Designing an antibody Fv against a PTS sugar transporter subunit

The target is subunit IIA of a PTS sugar transporter from a Spirochaetaceae bacterium. Its sequence: MHQGFFAPGSVVWDLAGRNKYEAIRDTIHGTTTFRSIPGLDLQEFTREVIAREEEQSTGFGRGIAIAHGRTPQVPTSEIALGVSRGGIDFQAFDGRPVHLLFVVASHPDRQIDYLRILSSLATLARSELFRQDLLACLCPEEVERKVSSAFNGVLQRSYAL

The site spans helices, strands and loops, and mixes charged and hydrophobic side chains. The binder is an antibody Fv, numbered sequentially along VH and VL, and it starts as: VH: EVQLQESGPSLVKPSQTLSLTCSVTGDSNSSRELNWIRKFPGNKLEYMGYIRKSGSTYYNPSLESRISITRDTSKNQYYLQLNSVTTEDTATYFCARRLGSFVLAYWGQGTTLTVSS VL: QAVVTQESALTTSPGETVTLTCRSSTGALLLLVLVNWVQEKPDHLFTGLIGGMGDRFPGVPARFSGSLIGDKAALTITGAQTEDEAIYFCALDLEDYFVFGGGTKLTVL

Predicted complex (target, then binder):
Amino acid sequence: MHQGFFAPGSVVWDLAGRNKYEAIRDTIHGTTTFRSIPGLDLQEFTREVIAREEEQSTGFGRGIAIAHGRTPQVPTSEIALGVSRGGIDFQAFDGRPVHLLFVVASHPDRQIDYLRILSSLATLARSELFRQDLLACLCPEEVERKVSSAFNGVLQRSYAL
Amino acid sequence: EVQLQESGPSLVKPSQTLSLTCSVTGDSNSSRELNWIRKFPGNKLEYMGYIRKSGSTYYNPSLESRISITRDTSKNQYYLQLNSVTTEDTATYFCARRLGSFVLAYWGQGTTLTVSS
Amino acid sequence: QAVVTQESALTTSPGETVTLTCRSSTGALLLLVLVNWVQEKPDHLFTGLIGGMGDRFPGVPARFSGSLIGDKAALTITGAQTEDEAIYFCALDLEDYFVFGGGTKLTVL
């Protein structure tokens, strides 16, 4: 059973990338979430996530993007977070810059798990107060603690429904 | 303004192949995601599948053995082929196009197909 | 595999607030992000109304709103108009696949 998401090392704070492709790459390469997975080719995974972003922007508004890639190289779904206080242009639907970039890796055979993660992230991210609270953090450890507590709570409740 | 128009036969016999065309106009980007949906008598909608900007396709599992979605980007046209039709395939067929997060934002007017001997 | 359920018919009057609901066998949390609403008017005129996260399709009147109420997705029309008489479908967006509800026929008398 997965212990929970957003363990230490799962957050890049503050993203240095100047565009959405650099932000995706930096979040993938900058977190132990993805670096620690045996057999995951980070460059190939980055290309897959970028290819999906090119199909359609994953910046779906309110300062949030949820980029993802499917790879059989992950045994379970994984999530990392990149935080940009200055914001990054993702060509989001509402025209706003993205401040919270979630990157999800999922196994192709686990689509329901991925959809539950997506729904839980969106539920959490709807709260403007929560988004502002994350952006007010002073270090990545504070962000990790807050997002871990909140997200895993939402996700746990989704299994009870 | 993006406009979609379906065209094809109005009558097909059982066991034949249905071939429909969706023509897209008013779009400055010629290679976009396109979706096919059908509406049965009795107002039931069924999602049939898509073709994405990359050319990747996905099909409803219930149709997967019989359906093919293709395109001609030079003509901005998209094609639906449904093999081995039965009377259960009698429906009005629509194409629909994504606008951002609205996957089914723009719809064509539909073309009605009757499968009858 | 998901089953999406809607009221078959509802009646309202001009100026009243009416709420249409959409329930999924996959659970309420998935409805928040994944539900889209489309409107069908006579002559097979389909248009998108509400996308994921409750966002309105450009040009849709502000009287239409999407939300989550309890375990259901909801489409609310605040101050219904006679031209809102239509069939309303919810569609669960599973990224690669959509599941439609049976549609709610809204009558405005």

At the outset, VH Arg52, Lys53 and Ser54 gather around target Glu55, with VH Arg52 close to the like charge of target Arg52. VH Arg98 hydrogen-bonds to target Gln56, and VH Phe102 rests against target Phe93. VL lays hydrophobic side chains along the target helix bearing Leu115, Ser119 and Ala122, while VL Asp55, Glu95 and Asp96 pair with target arginines. All structures and outcomes here are computed predictions, not measurements. Each variant is compared with its parent, the best design so far.

Does predicted binding go up, go down or stay flat with VH Ser54His and VH Gly100Leu? Down. In the parent, VH Ser54 in CDR-H2 hydrogen-bonds to target Glu55 through both backbone and side chain, and VH Gly100 in CDR-H3 grazes target Gln56. The variant cannot be placed reliably on the target, so its contacts are unknown. Losing the hydroxyl or adding bulk at either position could be responsible.

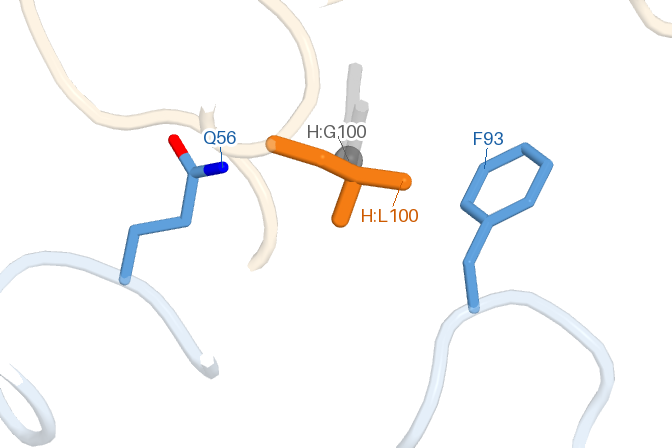
VH Gly100Leu, overlaid on the parent's pose near target Gln56 and Phe93, with the old side chain gray, the new one orange and target residues blue. Only one of the repeated predictions is pictured each time, with dashes for its possible hydrogen bonds; the description keeps to bonds found in a majority of the models.

Is VH Ser101Pro predicted to strengthen or weaken the complex? It strengthens it in the model. The serine in CDR-H3 only brushes target Phe93, whereas proline sits against target Phe60, although VL Leu30 loses its packing with target Leu115. Proline's nonpolar ring probably suits the aromatic surface, and it may also steady the loop. This variant becomes the parent.

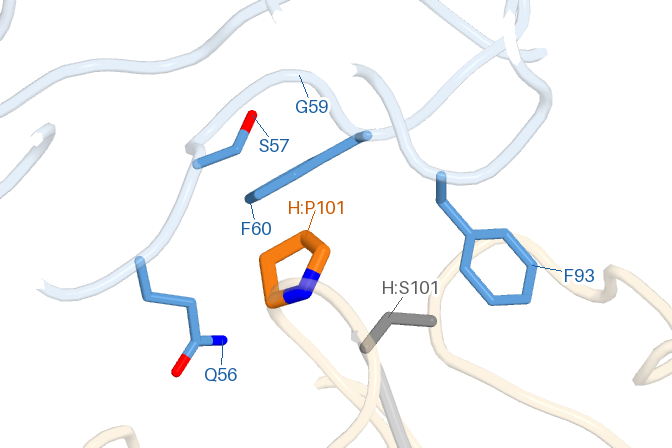
VH Ser101Pro with target Gln56, Ser57, Gly59, Phe60 and Phe93.

Which is expected to bind more tightly, the parent or a variant with VH Asn29Arg and VH Lys53Tyr? The variant. VH Asn29 in CDR-H1 has no lasting contact, and arginine just reaches target Ala92 and Gly95. VH Tyr53 keeps the backbone hydrogen bond that lysine makes to target Glu55. Nearby, target Gln56 gains a hydrogen bond from VH Arg98 and loses one from the VH Gly100 backbone. These small shifts do not clearly explain the gain or single out either mutation. Both are carried forward.

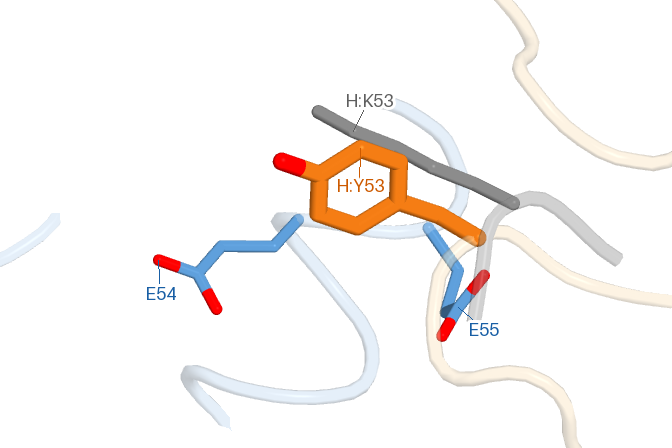
VH Lys53Tyr with target Glu54 and Glu55.

Are VH Gly100Glu and VH Phe102Leu likely to hurt the interaction? Yes, the predicted loss is large. In the parent, VH Phe102 lies against target Phe60 and Leu118, and VH Gly100 skims target Gln56. No trustworthy arrangement emerges for the variant. Leucine may cover the hydrophobic patch less well than a ring does, or glutamate may crowd a turn suited to glycine.

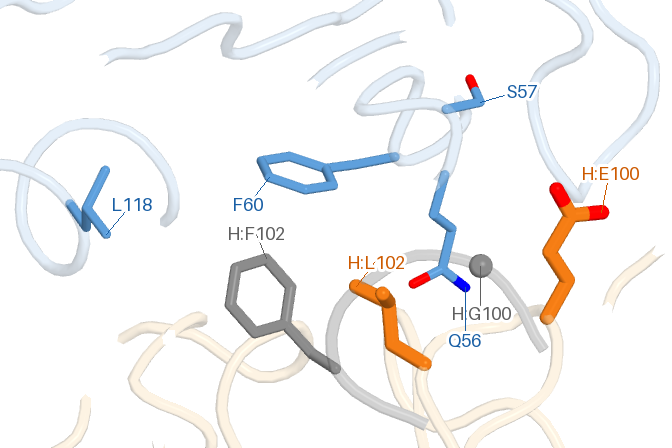
VH Phe102Leu and VH Gly100Glu with target Gln56, Ser57, Phe60 and Leu118.

Up, down or flat: what do VH Ser31Asp and VL Glu95Met do to computed binding? Far down. The parent's VH Ser31 hydrogen-bonds to target Gln56, while VL Glu95 in CDR-L3 forms salt bridges with target Arg52 and Arg70 and a hydrogen bond with target His68. The variant's position is uncertain. Methionine cannot pair with those charges, which is a plausible cause, though the aspartate may contribute.

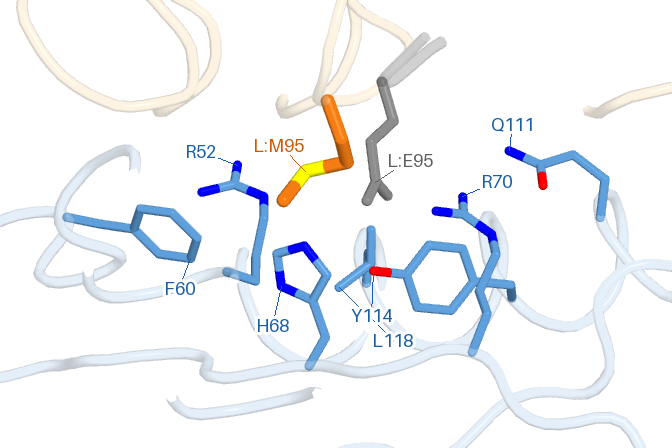
VL Glu95Met with surrounding target residues, including Arg52, His68, Arg70 and Tyr114.

Do VH Arg32Val and VH Ser54Ala strengthen or weaken the modelled complex? They weaken it greatly. VH Arg32 makes only glancing contact with target Glu54 and Glu55, and VH Ser54 hydrogen-bonds to the latter. The variant has no dependable structure on the target. It removes both a positive charge and a hydroxyl beside an acidic patch, and either loss could matter.

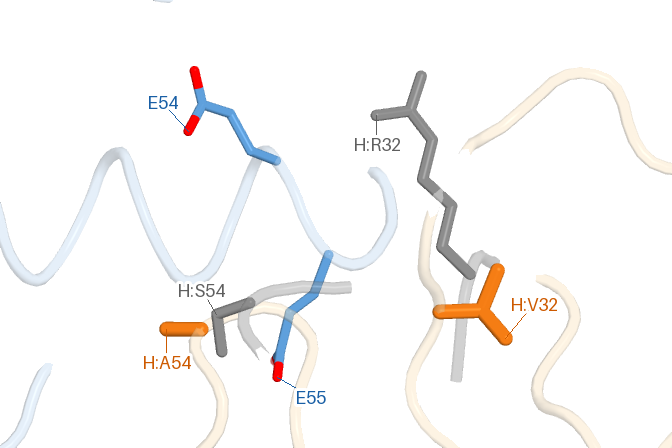
VH Ser54Ala and VH Arg32Val with target Glu54 and Glu55.

Compare VH Ser30Asn with the parent: which is predicted to hold the target more tightly? Neither; they look equivalent. The serine lightly touches target Gln56 and Ser57. Asparagine makes a backbone-to-backbone hydrogen bond with target Ser57, and the VH Gly100 backbone regains its bond to target Gln56. The added bonds bring no evident benefit, and the parent stays.

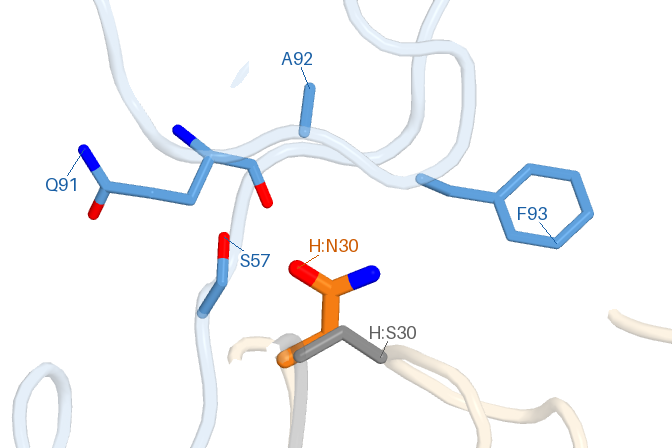
VH Ser30Asn with target Ser57, Gln91, Ala92 and Phe93.

Would VL Val33Ile and VL Glu95Gly be expected to harm the interaction? Yes, they likely do. VL Val33 in CDR-L1 sits against target Leu118, Ser119 and Ala122, and isoleucine keeps these contacts while adding target Phe60. Glycine, however, gives up the glutamate's links to target Arg52, Arg70 and His68. The lost charge pairing probably outweighs any extra packing.

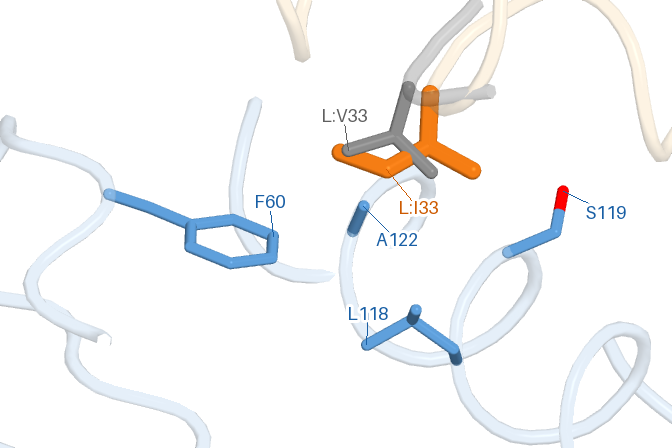
VL Val33Ile with target Phe60, Leu118, Ser119 and Ala122.

With VH Ser31Thr and VL Leu32Glu, is predicted binding up, down or flat? Down. VL Glu32 turns leucine's faint contact with target Arg126 into a salt bridge, but VH Thr31 loses serine's hydrogen bond to target Gln56. VH Arg98 also loses its bond to that glutamine, and VH Ser54 its backbone bond to target Glu55. In exchange, target Glu55 gains a salt bridge with VH Arg52 and packing from VH Tyr53, and VL Leu29 meets target Ile112. The disturbed hydrogen bonds may be worth more than the new contacts.

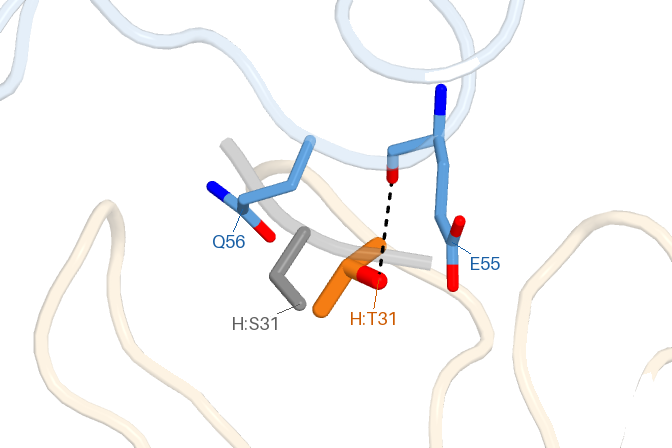
VH Ser31Thr with target Glu55 and Gln56.

Does VL Ala28Pro strengthen or weaken the predicted complex? It does neither. Alanine and proline alike only graze target Leu161, so this CDR-L1 position seems too peripheral for the swap to matter. The parent keeps alanine.

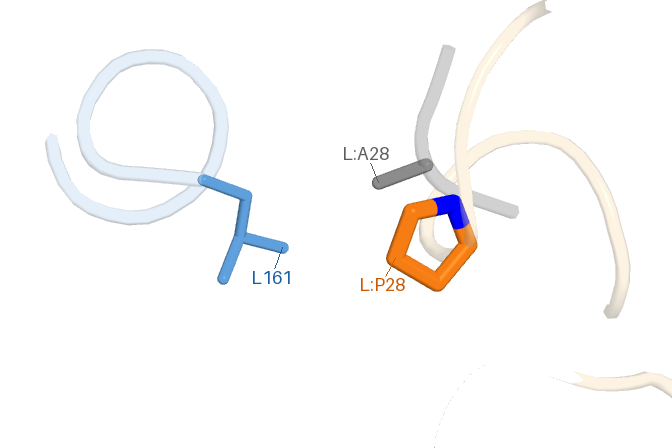
VL Ala28Pro with target Leu161.

Between the parent and a variant with VH Tyr53Arg and VL Leu94Gln, which has the tighter computed binding? The parent, by a wide margin. There, the backbones of VH Tyr53 and VL Leu94 hydrogen-bond to target Glu55 and Gln111, respectively. The variant finds no convincing placement. Backbone bonds could in principle survive either mutation, so these contacts do not explain the loss.

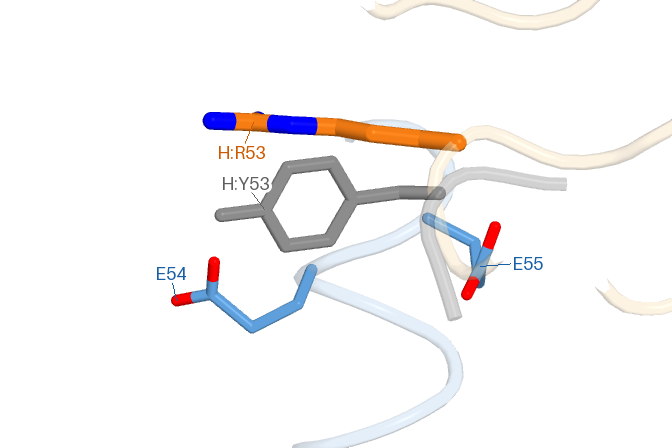
VH Tyr53Arg with target Glu54 and Glu55.

Is the interaction likely to suffer from VH Ser54Phe and VL Arg56Tyr? Yes, it is predicted to suffer badly. Phenylalanine keeps the backbone bond to target Glu55 and leans on target Glu54 and Glu55, but serine's side-chain hydrogen bond is gone. In CDR-L2, tyrosine loses arginine's slight contact with target Phe93. A nonpolar ring is probably a poor substitute for a hydroxyl beside carboxylates, though the tyrosine may share the blame.

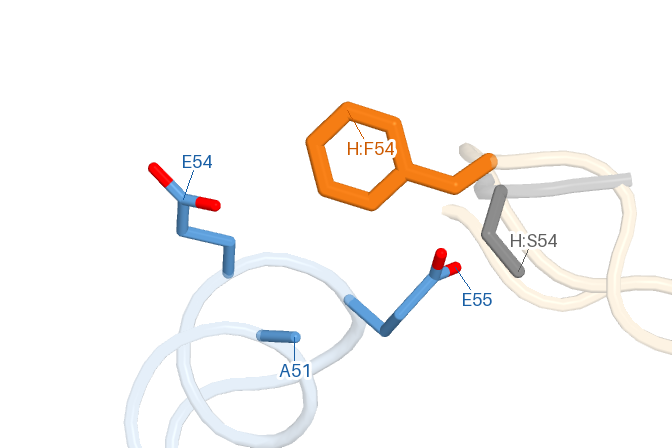
VH Ser54Phe with target Ala51, Glu54 and Glu55.

Do VL Leu30Asp and VL Asp55Glu send modelled binding up, send it down or leave it flat? Sharply down. In the parent, VL Leu30 brushes target Ser119, while VL Asp55 forms a salt bridge with target Arg62 and rests on target Phe93. How the variant would sit is unclear. Glutamate keeps the charge but may be too long for that arrangement, and the new aspartate may be unwelcome against the target helix.

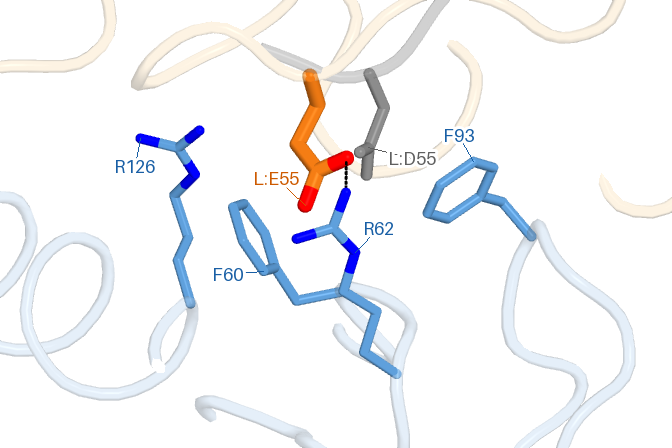
VL Asp55Glu with target Phe60, Arg62, Phe93 and Arg126.

Are VH Leu99Tyr and VL Arg56Tyr expected to strengthen or weaken the complex? To weaken it. VH Tyr99 contacts target Phe93 just as leucine does, while VL Tyr56 again loses touch with it. VH Arg52 gains a salt bridge to target Glu55, but VH Tyr53 and Ser54 lose their backbone bonds to that residue, and VH Arg98 its bond to target Gln56. These indirect losses may explain the drop, whichever mutation causes them.

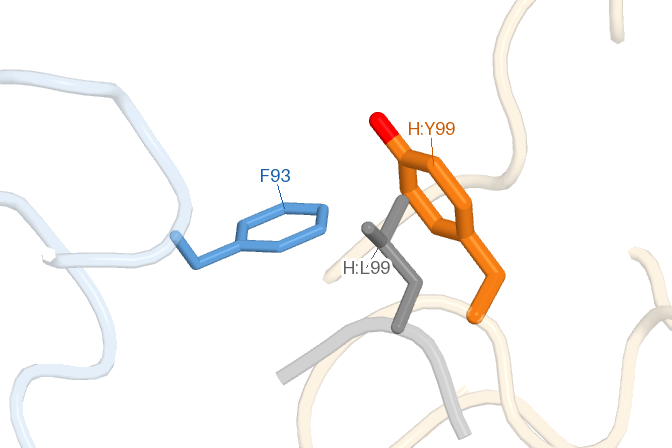
VH Leu99Tyr with target Phe93.

Set VH Val103Met and VL Gly54Leu against the parent: which design is predicted to bind more tightly? The variant, by far. Valine in CDR-H3 scarcely reaches target Phe93, whereas the longer methionine settles against it. In CDR-L2, leucine grazes target Arg126 where glycine has no stable contact. Packing also appears between VH Pro101 and target Thr58, VL Leu30 and target Arg116, and VL Leu32 and target Thr123, although VH Arg98 loses its bond to target Gln56. A closer fit across both chains probably accounts for the gain, which cannot be assigned to either mutation alone. The variant becomes the parent.

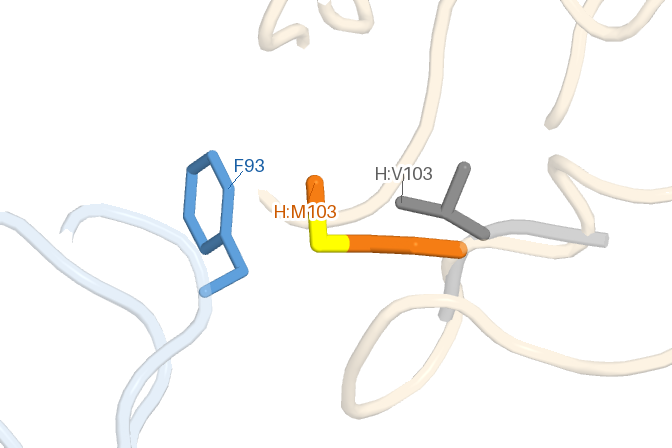
VH Val103Met with target Phe93.

Are VH Ser30Thr and VL Val33Ile likely to hurt binding? No, it is predicted to stay about the same. In this parent, VH Ser30 shares a backbone-to-backbone hydrogen bond with target Ser57, which threonine trades for packing against target Gln91. VL Ile33 keeps valine's contacts with target Leu118 and Ser119 but loses Ala122. The pair seems tolerated, but is not kept.

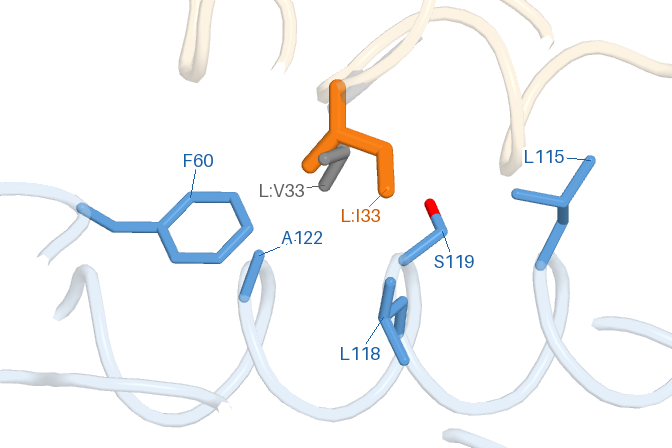
VL Val33Ile with target Phe60, Leu115, Leu118, Ser119 and Ala122.

The best design overall carries VH Asn29Arg, Lys53Tyr, Ser101Pro and Val103Met, together with VL Gly54Leu. Its interface is modelled with confidence, and it is predicted to bind far better than the start. Its sequence: VH: EVQLQESGPSLVKPSQTLSLTCSVTGDSRSSRELNWIRKFPGNKLEYMGYIRYSGSTYYNPSLESRISITRDTSKNQYYLQLNSVTTEDTATYFCARRLGPFMLAYWGQGTTLTVSS VL: QAVVTQESALTTSPGETVTLTCRSSTGALLLLVLVNWVQEKPDHLFTGLIGGMLDRFPGVPARFSGSLIGDKAALTITGAQTEDEAIYFCALDLEDYFVFGGGTKLTVL

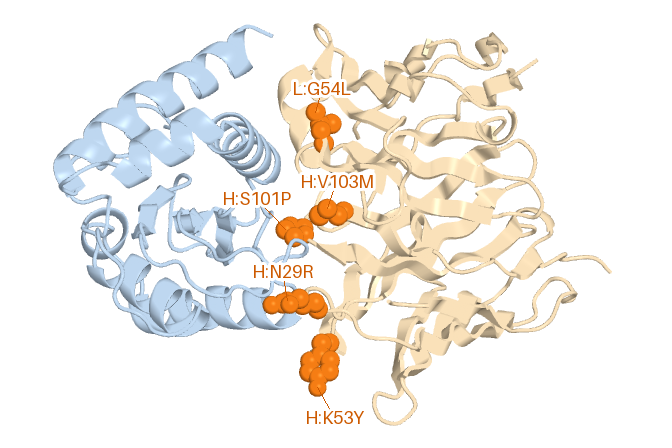
The whole final complex, with the target pale blue, the binder pale orange and the side chains that differ from the start as orange spheres.

The predictions favor a binder that covers target Phe60 and Phe93 with nonpolar side chains from CDR-H3: VH Pro101 and Phe102 on the former, VH Leu99 and Met103 on the latter. Of the retained mutations, only the proline shows its benefit in isolation. VL Leu29, Leu30, Leu32, Val33, Leu34, Met53 and Leu94 extend the hydrophobic cover along the target helix from Leu115 to Arg126.

Around this core, the predictions favor acidic side chains facing the target's arginines: VL Glu95 for target Arg52 and Arg70, VL Asp96 for target Arg70, and VL Asp55 for target Arg62. They also favor small, polar serine at VH 54, beside target Glu55, and at VH 31. Every variant that replaces either serine, VL Glu95 or VH Gly100 fares worse, though always alongside another mutation, so the cautious course is to preserve those hydroxyls, that charge and that glycine. Avoid trading established hydrogen bonds and charge pairs for bulk or a new salt bridge, since added contacts alone do not ensure better predicted binding.